User: A tryptophan sits in a loop of bacterial arsenate reductase, between a strand and a helix. I want to understand what a nanobody needs at this site.

The target sequence is: MKVLYICTHNRCRSILSEAITNQFSNGKIVAKSAGSQPAGEVHPLSIKYLQEAGISIDGLCSQSWDEFEAFEPDLVVTVCDSAAGESCPLWFGKSLKVHWGLADPSKLQGSEAQIADAFRATIEQIKQRVQQLLNLNVDVNDKVAFKAALADLGAA

The starting nanobody is: QVQLVESGGGLVQAGGSLRLSCAASGRTSSLYLEGWFRQAQGKEREFVATIMRDSGYTYYTNSVKGRFTISRDDATNTVYLQMNSLKPEDTAIYYCAAVRGGLFVDLEDEEWYNYWGQGTQVTVSS

Predicted complex (target, then binder):
């Protein structure tokens, strides 16, 4: 399964989703991330808390979704609400698109301890999402069955 | 579970305004978004508007853009639909609906909504 994670700036939530999916999918999911308006730099706190969790940061970058047509994702996942409403490139129409939003831990105003807890909670939430994706029993080429499997997942 | 209760429906003259309310109770912390659907007599239920709880992002069907505004009051767990410049075509039963968990393919498709209110009638006279 090939997954493209989308957030407008591609610096925090989509970066975390990519890194964690690649770390914990045992090669069954290949993940990339991109943005419609990439920041050009990964958020320093994303790097910090991935490293704290022992998760590889190799190859992480903030990049445009225009770069990913050749990737041919089976699934495009928008992880921030601003991305859910954006006009997508035409080639997204060949992939199943879902919205699966995450709170942005990099926008939290609080103590260092509160920010740390928010990043750790987001990482755990993404790990659970990776397990849910791994537990899907569906042919990704059957778009009707794939959409139905995702609907069952959202109902739970 | 979550319970949704609509109020504020009624009869209004074309060009007028009406504000619908949807009060949520129960385990509302599990809700990702809340919105409105409507069903005119003899037609299928259709999407009107939605608001995402945490981000405040809003989405509208094309026929209501610029006339309807969806908003949320976190303190009261209440979602509002301010309906301005009402037309006879807006006559319908309006339903409040909500999504748990944040996963959906199409926010306009009622299949993805987990909780529904009882509906409130809006009638726009010409």
């Amino acid at each position: 399964m090939k997954v493209l994670y989308i957030c407008t700036h591609n610096r925090c939530r989509s970066i975390l989703s990519e890194a964690i999916t690649n770390q914990f999918s045992n090669g069954k999911i290949v993940a990339k991330s991109a943005g419609s308006q990439p920041a050009g730099e990964v958020h320093p706190l994303s790097i910090k808390y991935l490293q704290e969790a022992g998760i590889s940061i190799d190859g992480l970058c903030s990049q445009s979704w225009d770069e990913f047509e050749a990737f041919e994702p089976d699934l495009v996942v928008t992880v921030c609400d601003s991305a859910a409403g954006e006009s997508c490139p035409l080639w997204f129409g060949k992939s199943l698109k879902v919205h699966w939003g995450l709170a942005d831990p990099s926008k939290l105003q609080g103590s260092e301890a509160q920010i740390a807890d928010a990043f750790r909670a987001t990482i755990e939430q993404i790990k659970q999402r990776v397990q849910q994706l791994l537990n899907l029993n569906v042919d990704v080429n059957d778009k009707v069955a794939f959409k139905a499997a995702l609907a069952d997942l959202g109902a739970a | 579970q979550v319970q949704l209760v609509e109020s504020g429906g009624g009869l209004v003259q074309a060009g007028g305004s009406l504000r619908l309310s949807c009060a949520a109770s129960g385990r509302t912390s599990s809700l990702y978004l809340e919105g409105w659907f409507r069903q005119a007599q003899g037609k299928e239920r259709e999407f009107v508007a939605t608001i995402m709880r945490d981000s405040g992002y809003t989405y509208y069907t094309n026929s209501v853009k610029g006339r309807f505004t969806i908003s949320r009051d976190d303190a009261t767990n209440t979602v509002y639909l301010q309906m301005n410049s009402l037309k006879p075509e807006d006559t319908a039963i309006y339903y409040c609906a909500a999504v748990r968990g944040g996963l959906f393919v199409d926010l306009e498709d009622e299949e993805w909504y987990n909780y529904w209110g009882q509906g409130t009638q809006v009638t726009v006279s010409s």

Model: Every structure and outcome here is a computed prediction, with no binding measurements behind it. Numbering runs sequentially along each chain, not by an antibody scheme. Substitutions are always in the nanobody, and each trial is compared with the incumbent, the best design so far.

User: What does V105I do in CDR3?

Model: It is predicted to bind more weakly. V105 rests against target V98 and K147, whereas the isoleucine variant has no reliable pose. The extra carbon may fit poorly there, but that is only an inference. The starting design stays.

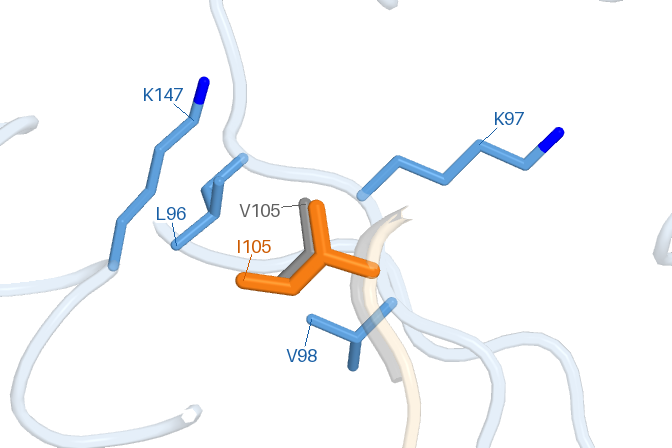
V105I near target V98 and K147, with the old side chain gray, the new one orange and target residues blue. Each close-up shows one of several predicted models, with close polar atoms joined by dashes; a bond that most other predictions lack is treated as absent in the text.

User: What about S55N and Y57S in CDR2, with G102Y in CDR3?

Model: That variant is predicted to bind far worse and is dropped. In the incumbent, S55 hydrogen-bonds to target D81, Y57 covers target D81 and S82, and G102 grazes target H99 to G101. The variant cannot be placed with confidence. Lost packing or a bulky ring replacing glycine could each be responsible.

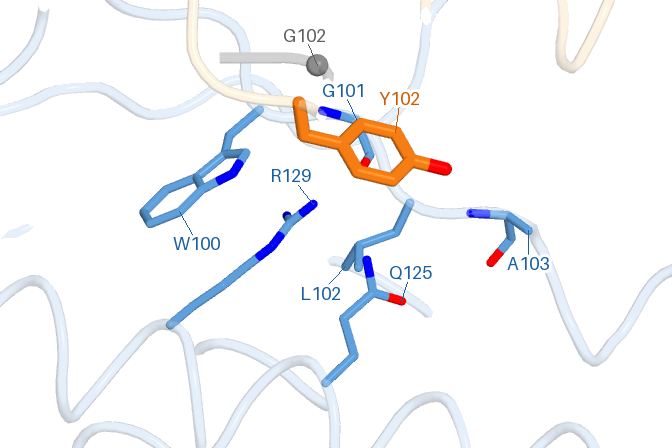
G102Y laid onto the earlier design's pose, near target W100, G101 and R129.

User: And W112F, in CDR3?

Model: This one is predicted to bind far more tightly and becomes the incumbent. Tryptophan touches target L150 and A151; phenylalanine keeps those and adds V98 and K147. The smaller ring probably settles better between strand and helix. Nearby contacts shift too: nanobody F104 reaches target V77, while nanobody L103 leaves target V98 and W100.

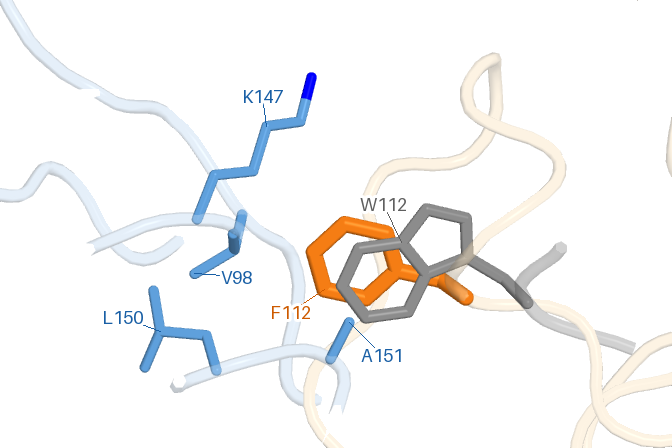
W112F among target V98, K147, L150 and A151.

User: Next is Y32E in CDR1, with M52F and Y57I in CDR2.

Model: Together they are predicted to bind better, and all three carry forward. F52 keeps methionine's contacts with target D81 and H99 and adds A84. I57 covers target D81 and S82, as tyrosine does. E32 gives up tyrosine's hydrogen bonds to target D81 and H99 and puts a negative charge near that aspartate, which looks unfavorable. Better CDR2 packing may outweigh this, though no substitution is tested alone.

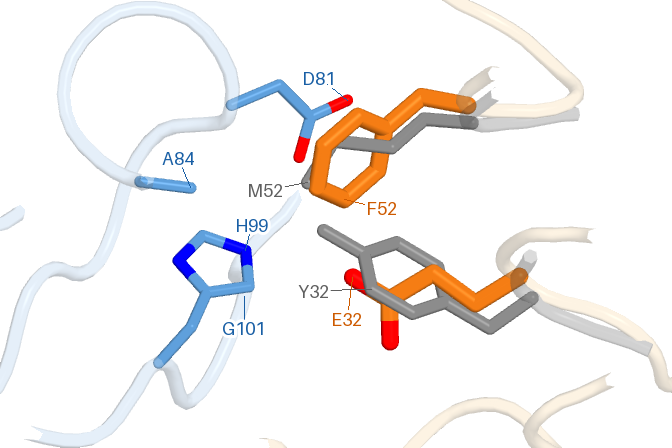
M52F and Y32E beside target D81, A84, H99 and G101.

User: How do L103G and E111I fare in CDR3?

Model: The pair is predicted to bind more tightly, giving a new incumbent. L103 leans on target G154 and A155, while glycine makes only glancing contact. I111 retains glutamate's contact with target A151 and adds K147. Glycine may let the loop relax, or isoleucine may suit the helix surface; the trial cannot separate them.

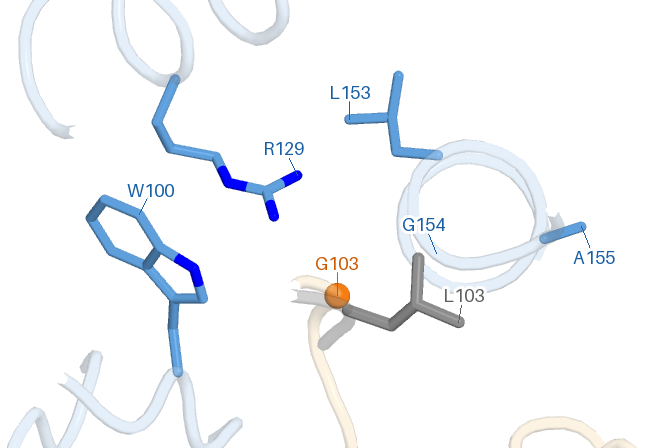
L103G near target W100, R129, G154 and A155.

User: What happens with T58I and Y59R in CDR2, plus F104I in CDR3?

Model: The resulting design is predicted to bind better, so all three stay. I104 keeps target V98, W100, L150 and L153, a nonpolar cluster suited to its branched side chain, but loses phenylalanine's reach to V77, R129 and L133. R59 trades tyrosine's backbone hydrogen bonds to target D81, S82 and G85 for one to E86, and approaches the like charge of target K97. I58 brushes target G85, where threonine has no steady contact. These contacts do not clearly explain the gain.

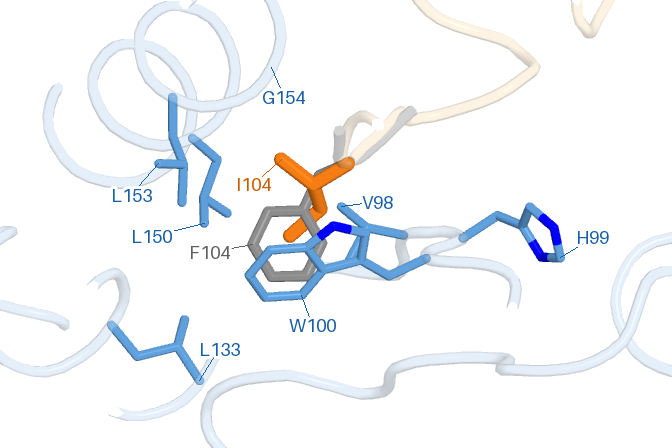
F104I among target V98, W100, L133, L150 and L153.

User: And G102Y, I104N and F112H, all in CDR3?

Model: With those, the nanobody is predicted to bind far more weakly, and the incumbent stands. No trustworthy pose emerges. The incumbent's G102 backbone hydrogen-bonds to target W100, while I104 and F112 cover nonpolar surface that includes target L150. Polar replacements plausibly suit that surface badly, and tyrosine may crowd the loop.

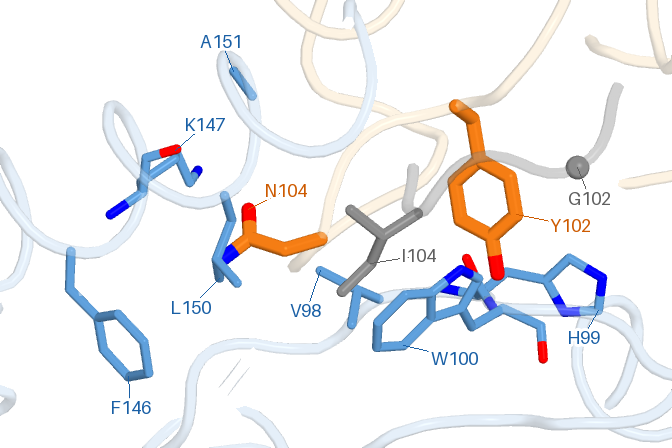
I104N and G102Y laid onto the earlier design's pose, near target V98, W100 and L150.

User: What does I57L do in CDR2?

Model: It is predicted to bind worse and is set aside. Leucine keeps target D81 and S82 and even adds G85. However, nanobody R59 loses its hydrogen bond to the target E86 backbone, and nanobody L107 leaves target H99. Moving the side chain's branch point may unsettle its neighbors.

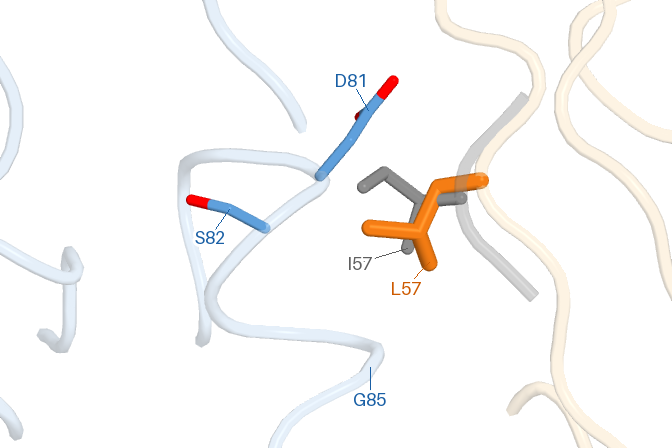
I57L beside target D81, S82 and G85.

User: What about I57Y in CDR2 with G102D in CDR3?

Model: This combination is predicted to bind more weakly, so it is not kept. Tyrosine touches target D81 and S82 just as isoleucine does. D102 lacks glycine's backbone hydrogen bond to target W100 and only skims W100 and R129. That lost bond is a plausible cause, though tyrosine may contribute.

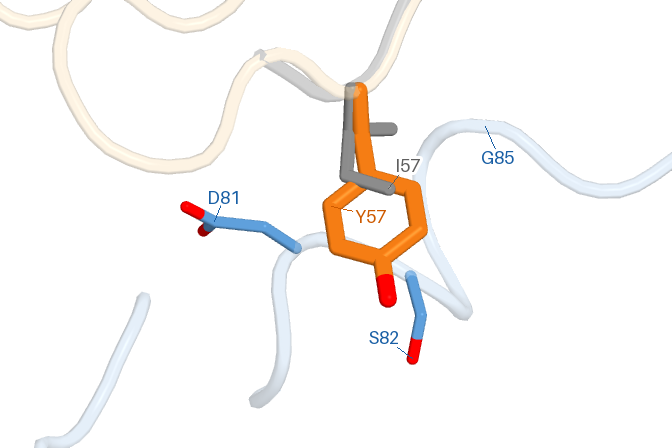
I57Y beside target D81, S82 and G85.

User: And I58P, in CDR2?

Model: It is predicted to bind about as well, and the incumbent keeps I58. Either residue only grazes target G85, which suggests this position contributes little directly.

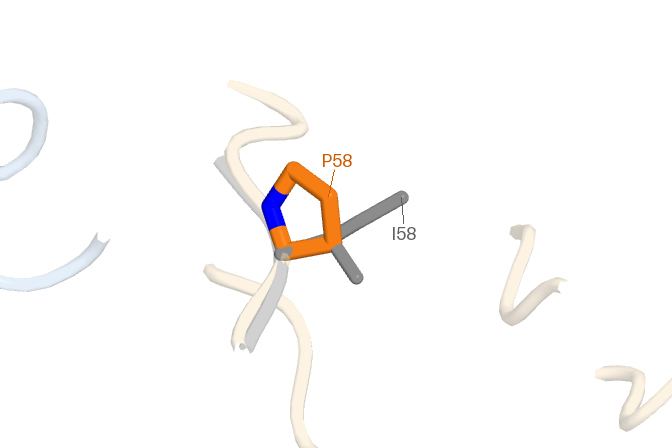
I58P, with no target residue close enough to be drawn.

User: How does F112M fare in CDR3?

Model: The methionine variant is predicted to bind far worse and is discarded. It still touches target L150 and A151 but loses K147, and nanobody R100 loses its hydrogen bond to the target A155 backbone. Tryptophan also misses K147, so this spot seems to favor phenylalanine's particular size and flat shape.

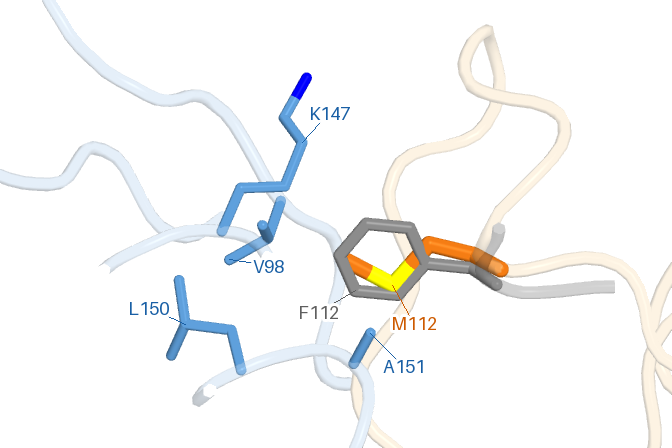
F112M near target V98, K147, L150 and A151.

User: What of V105Y, D106E and F112L in CDR3?

Model: They are predicted to bind far more weakly, leaving the incumbent in place. Y105 preserves valine's backbone pairing and packing with target H99. E106 keeps aspartate's salt bridge to target K147 and adds contact with V98. L112 holds only target A151, losing K147 and L150, and nanobody I104 and I111 each lose helix contact. Removing the ring is the likeliest cause, given F112M, but it is not isolated here.

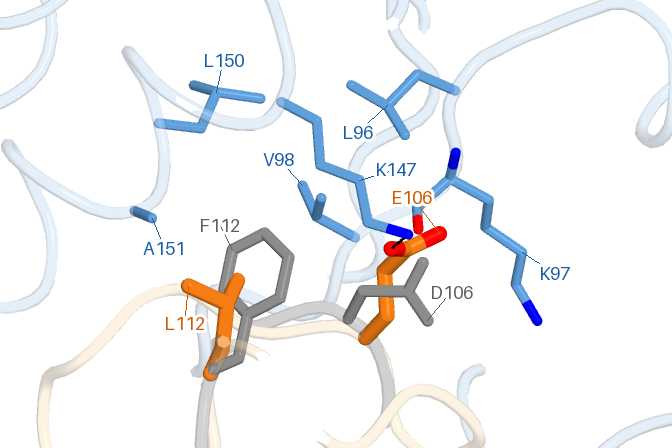
D106E and F112L near target V98, K147, L150 and A151.

User: And F52Y, in CDR2?

Model: It is predicted to bind far worse, so F52 remains. Both rings lie against target D81, A84 and H99, although nanobody L107 loses target H99 in the variant. The added hydroxyl may be crowded or poorly solvated, but the contacts hardly explain so large a drop.

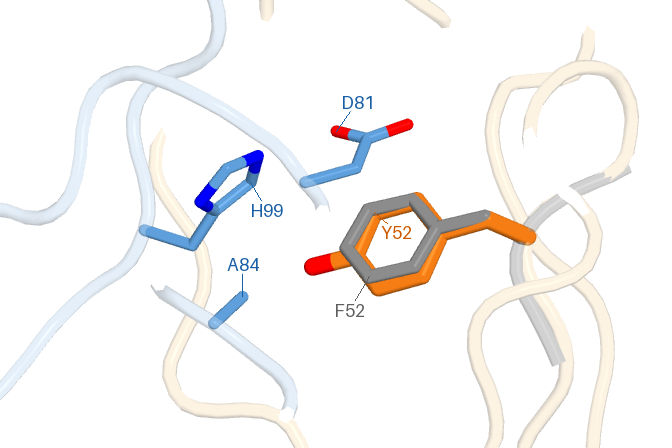
F52Y against target D81, A84 and H99.

User: What about I57N in CDR2 with I104V in CDR3?

Model: The pair is predicted to bind more weakly and is not carried forward. N57 touches the same target residues as isoleucine, D81 and S82. The shorter V104 keeps target V98, W100 and L153 but no longer reaches L150. An underfilled pocket is a reasonable guess, with asparagine possibly sharing the blame.

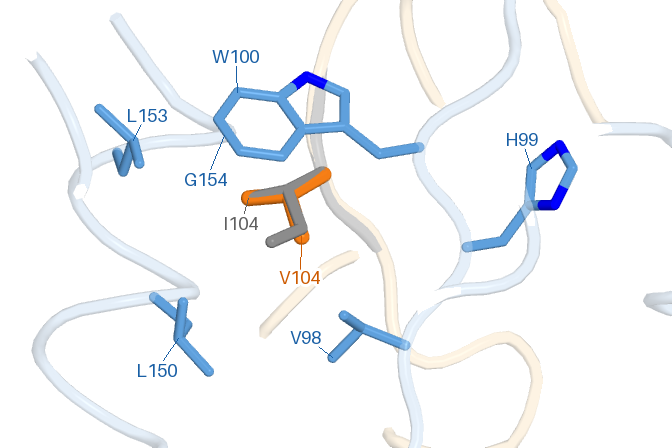
I104V among target V98, W100, L150 and L153.

User: And S55Q in CDR2, with D106E and D109G in CDR3?

Model: That design is predicted to bind worse, and the incumbent holds. Q55 loses serine's hydrogen bond to target D81 and makes no steady contact. E106 maintains the salt bridge to target K147, but G109 gives up aspartate's salt bridge and packing with that lysine. Nanobody E32 gains a hydrogen bond to target H99, apparently too little to offset the lost polar contacts.

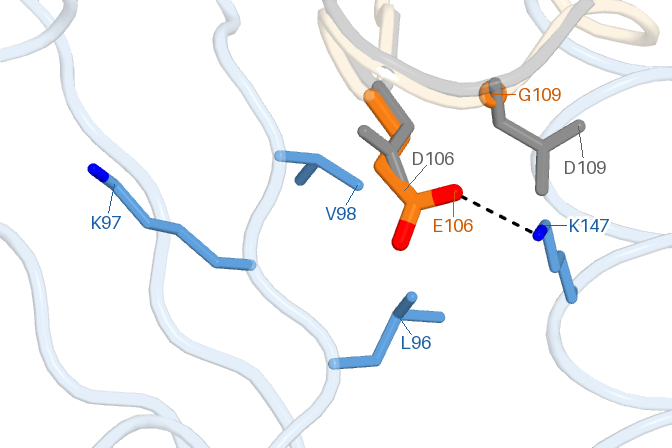
D106E and D109G near target V98 and K147.

User: Which design is best overall?

Model: It is the incumbent carrying Y32E, M52F, Y57I, T58I, Y59R, L103G, F104I, E111I and W112F. It is predicted to bind far more tightly than the start, with a confidently modelled interface.

Its sequence is: QVQLVESGGGLVQAGGSLRLSCAASGRTSSLELEGWFRQAQGKEREFVATIFRDSGIIRYTNSVKGRFTISRDDATNTVYLQMNSLKPEDTAIYYCAAVRGGGIVDLEDEIFYNYWGQGTQVTVSS

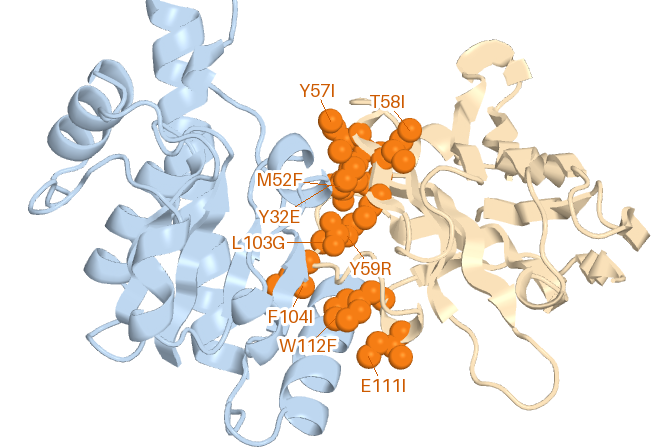
The final complex, with the target pale blue, the nanobody pale orange and side chains that differ from the start as orange spheres.

User: What does this target want from a binder?

Model: The predictions favor closely fitted nonpolar side chains from CDR3: F112 against target K147, L150 and A151, and I104 among target V98, W100, L150 and L153. The support for F112 is strongest, since it is tested alone. Nanobody G102 and V105 use their backbones to bond with target W100 and H99, while nanobody D106 and D109 complement the positive charge of target K147.

Around target D81, the predictions favor CDR2 with phenylalanine at 52, a small hydrogen-bonding serine at 55 and isoleucine at 57. Position 58 appears tolerant. Nanobody E32 and R59 sit near like charges and arrive with other substitutions, so their individual value is uncertain.

The predictions argue against tyrosine at nanobody position 52, leucine at 57, and tryptophan or methionine at 112. Replacing G102, or shortening I104 or making it polar, also looks risky, though those changes appear only in combinations.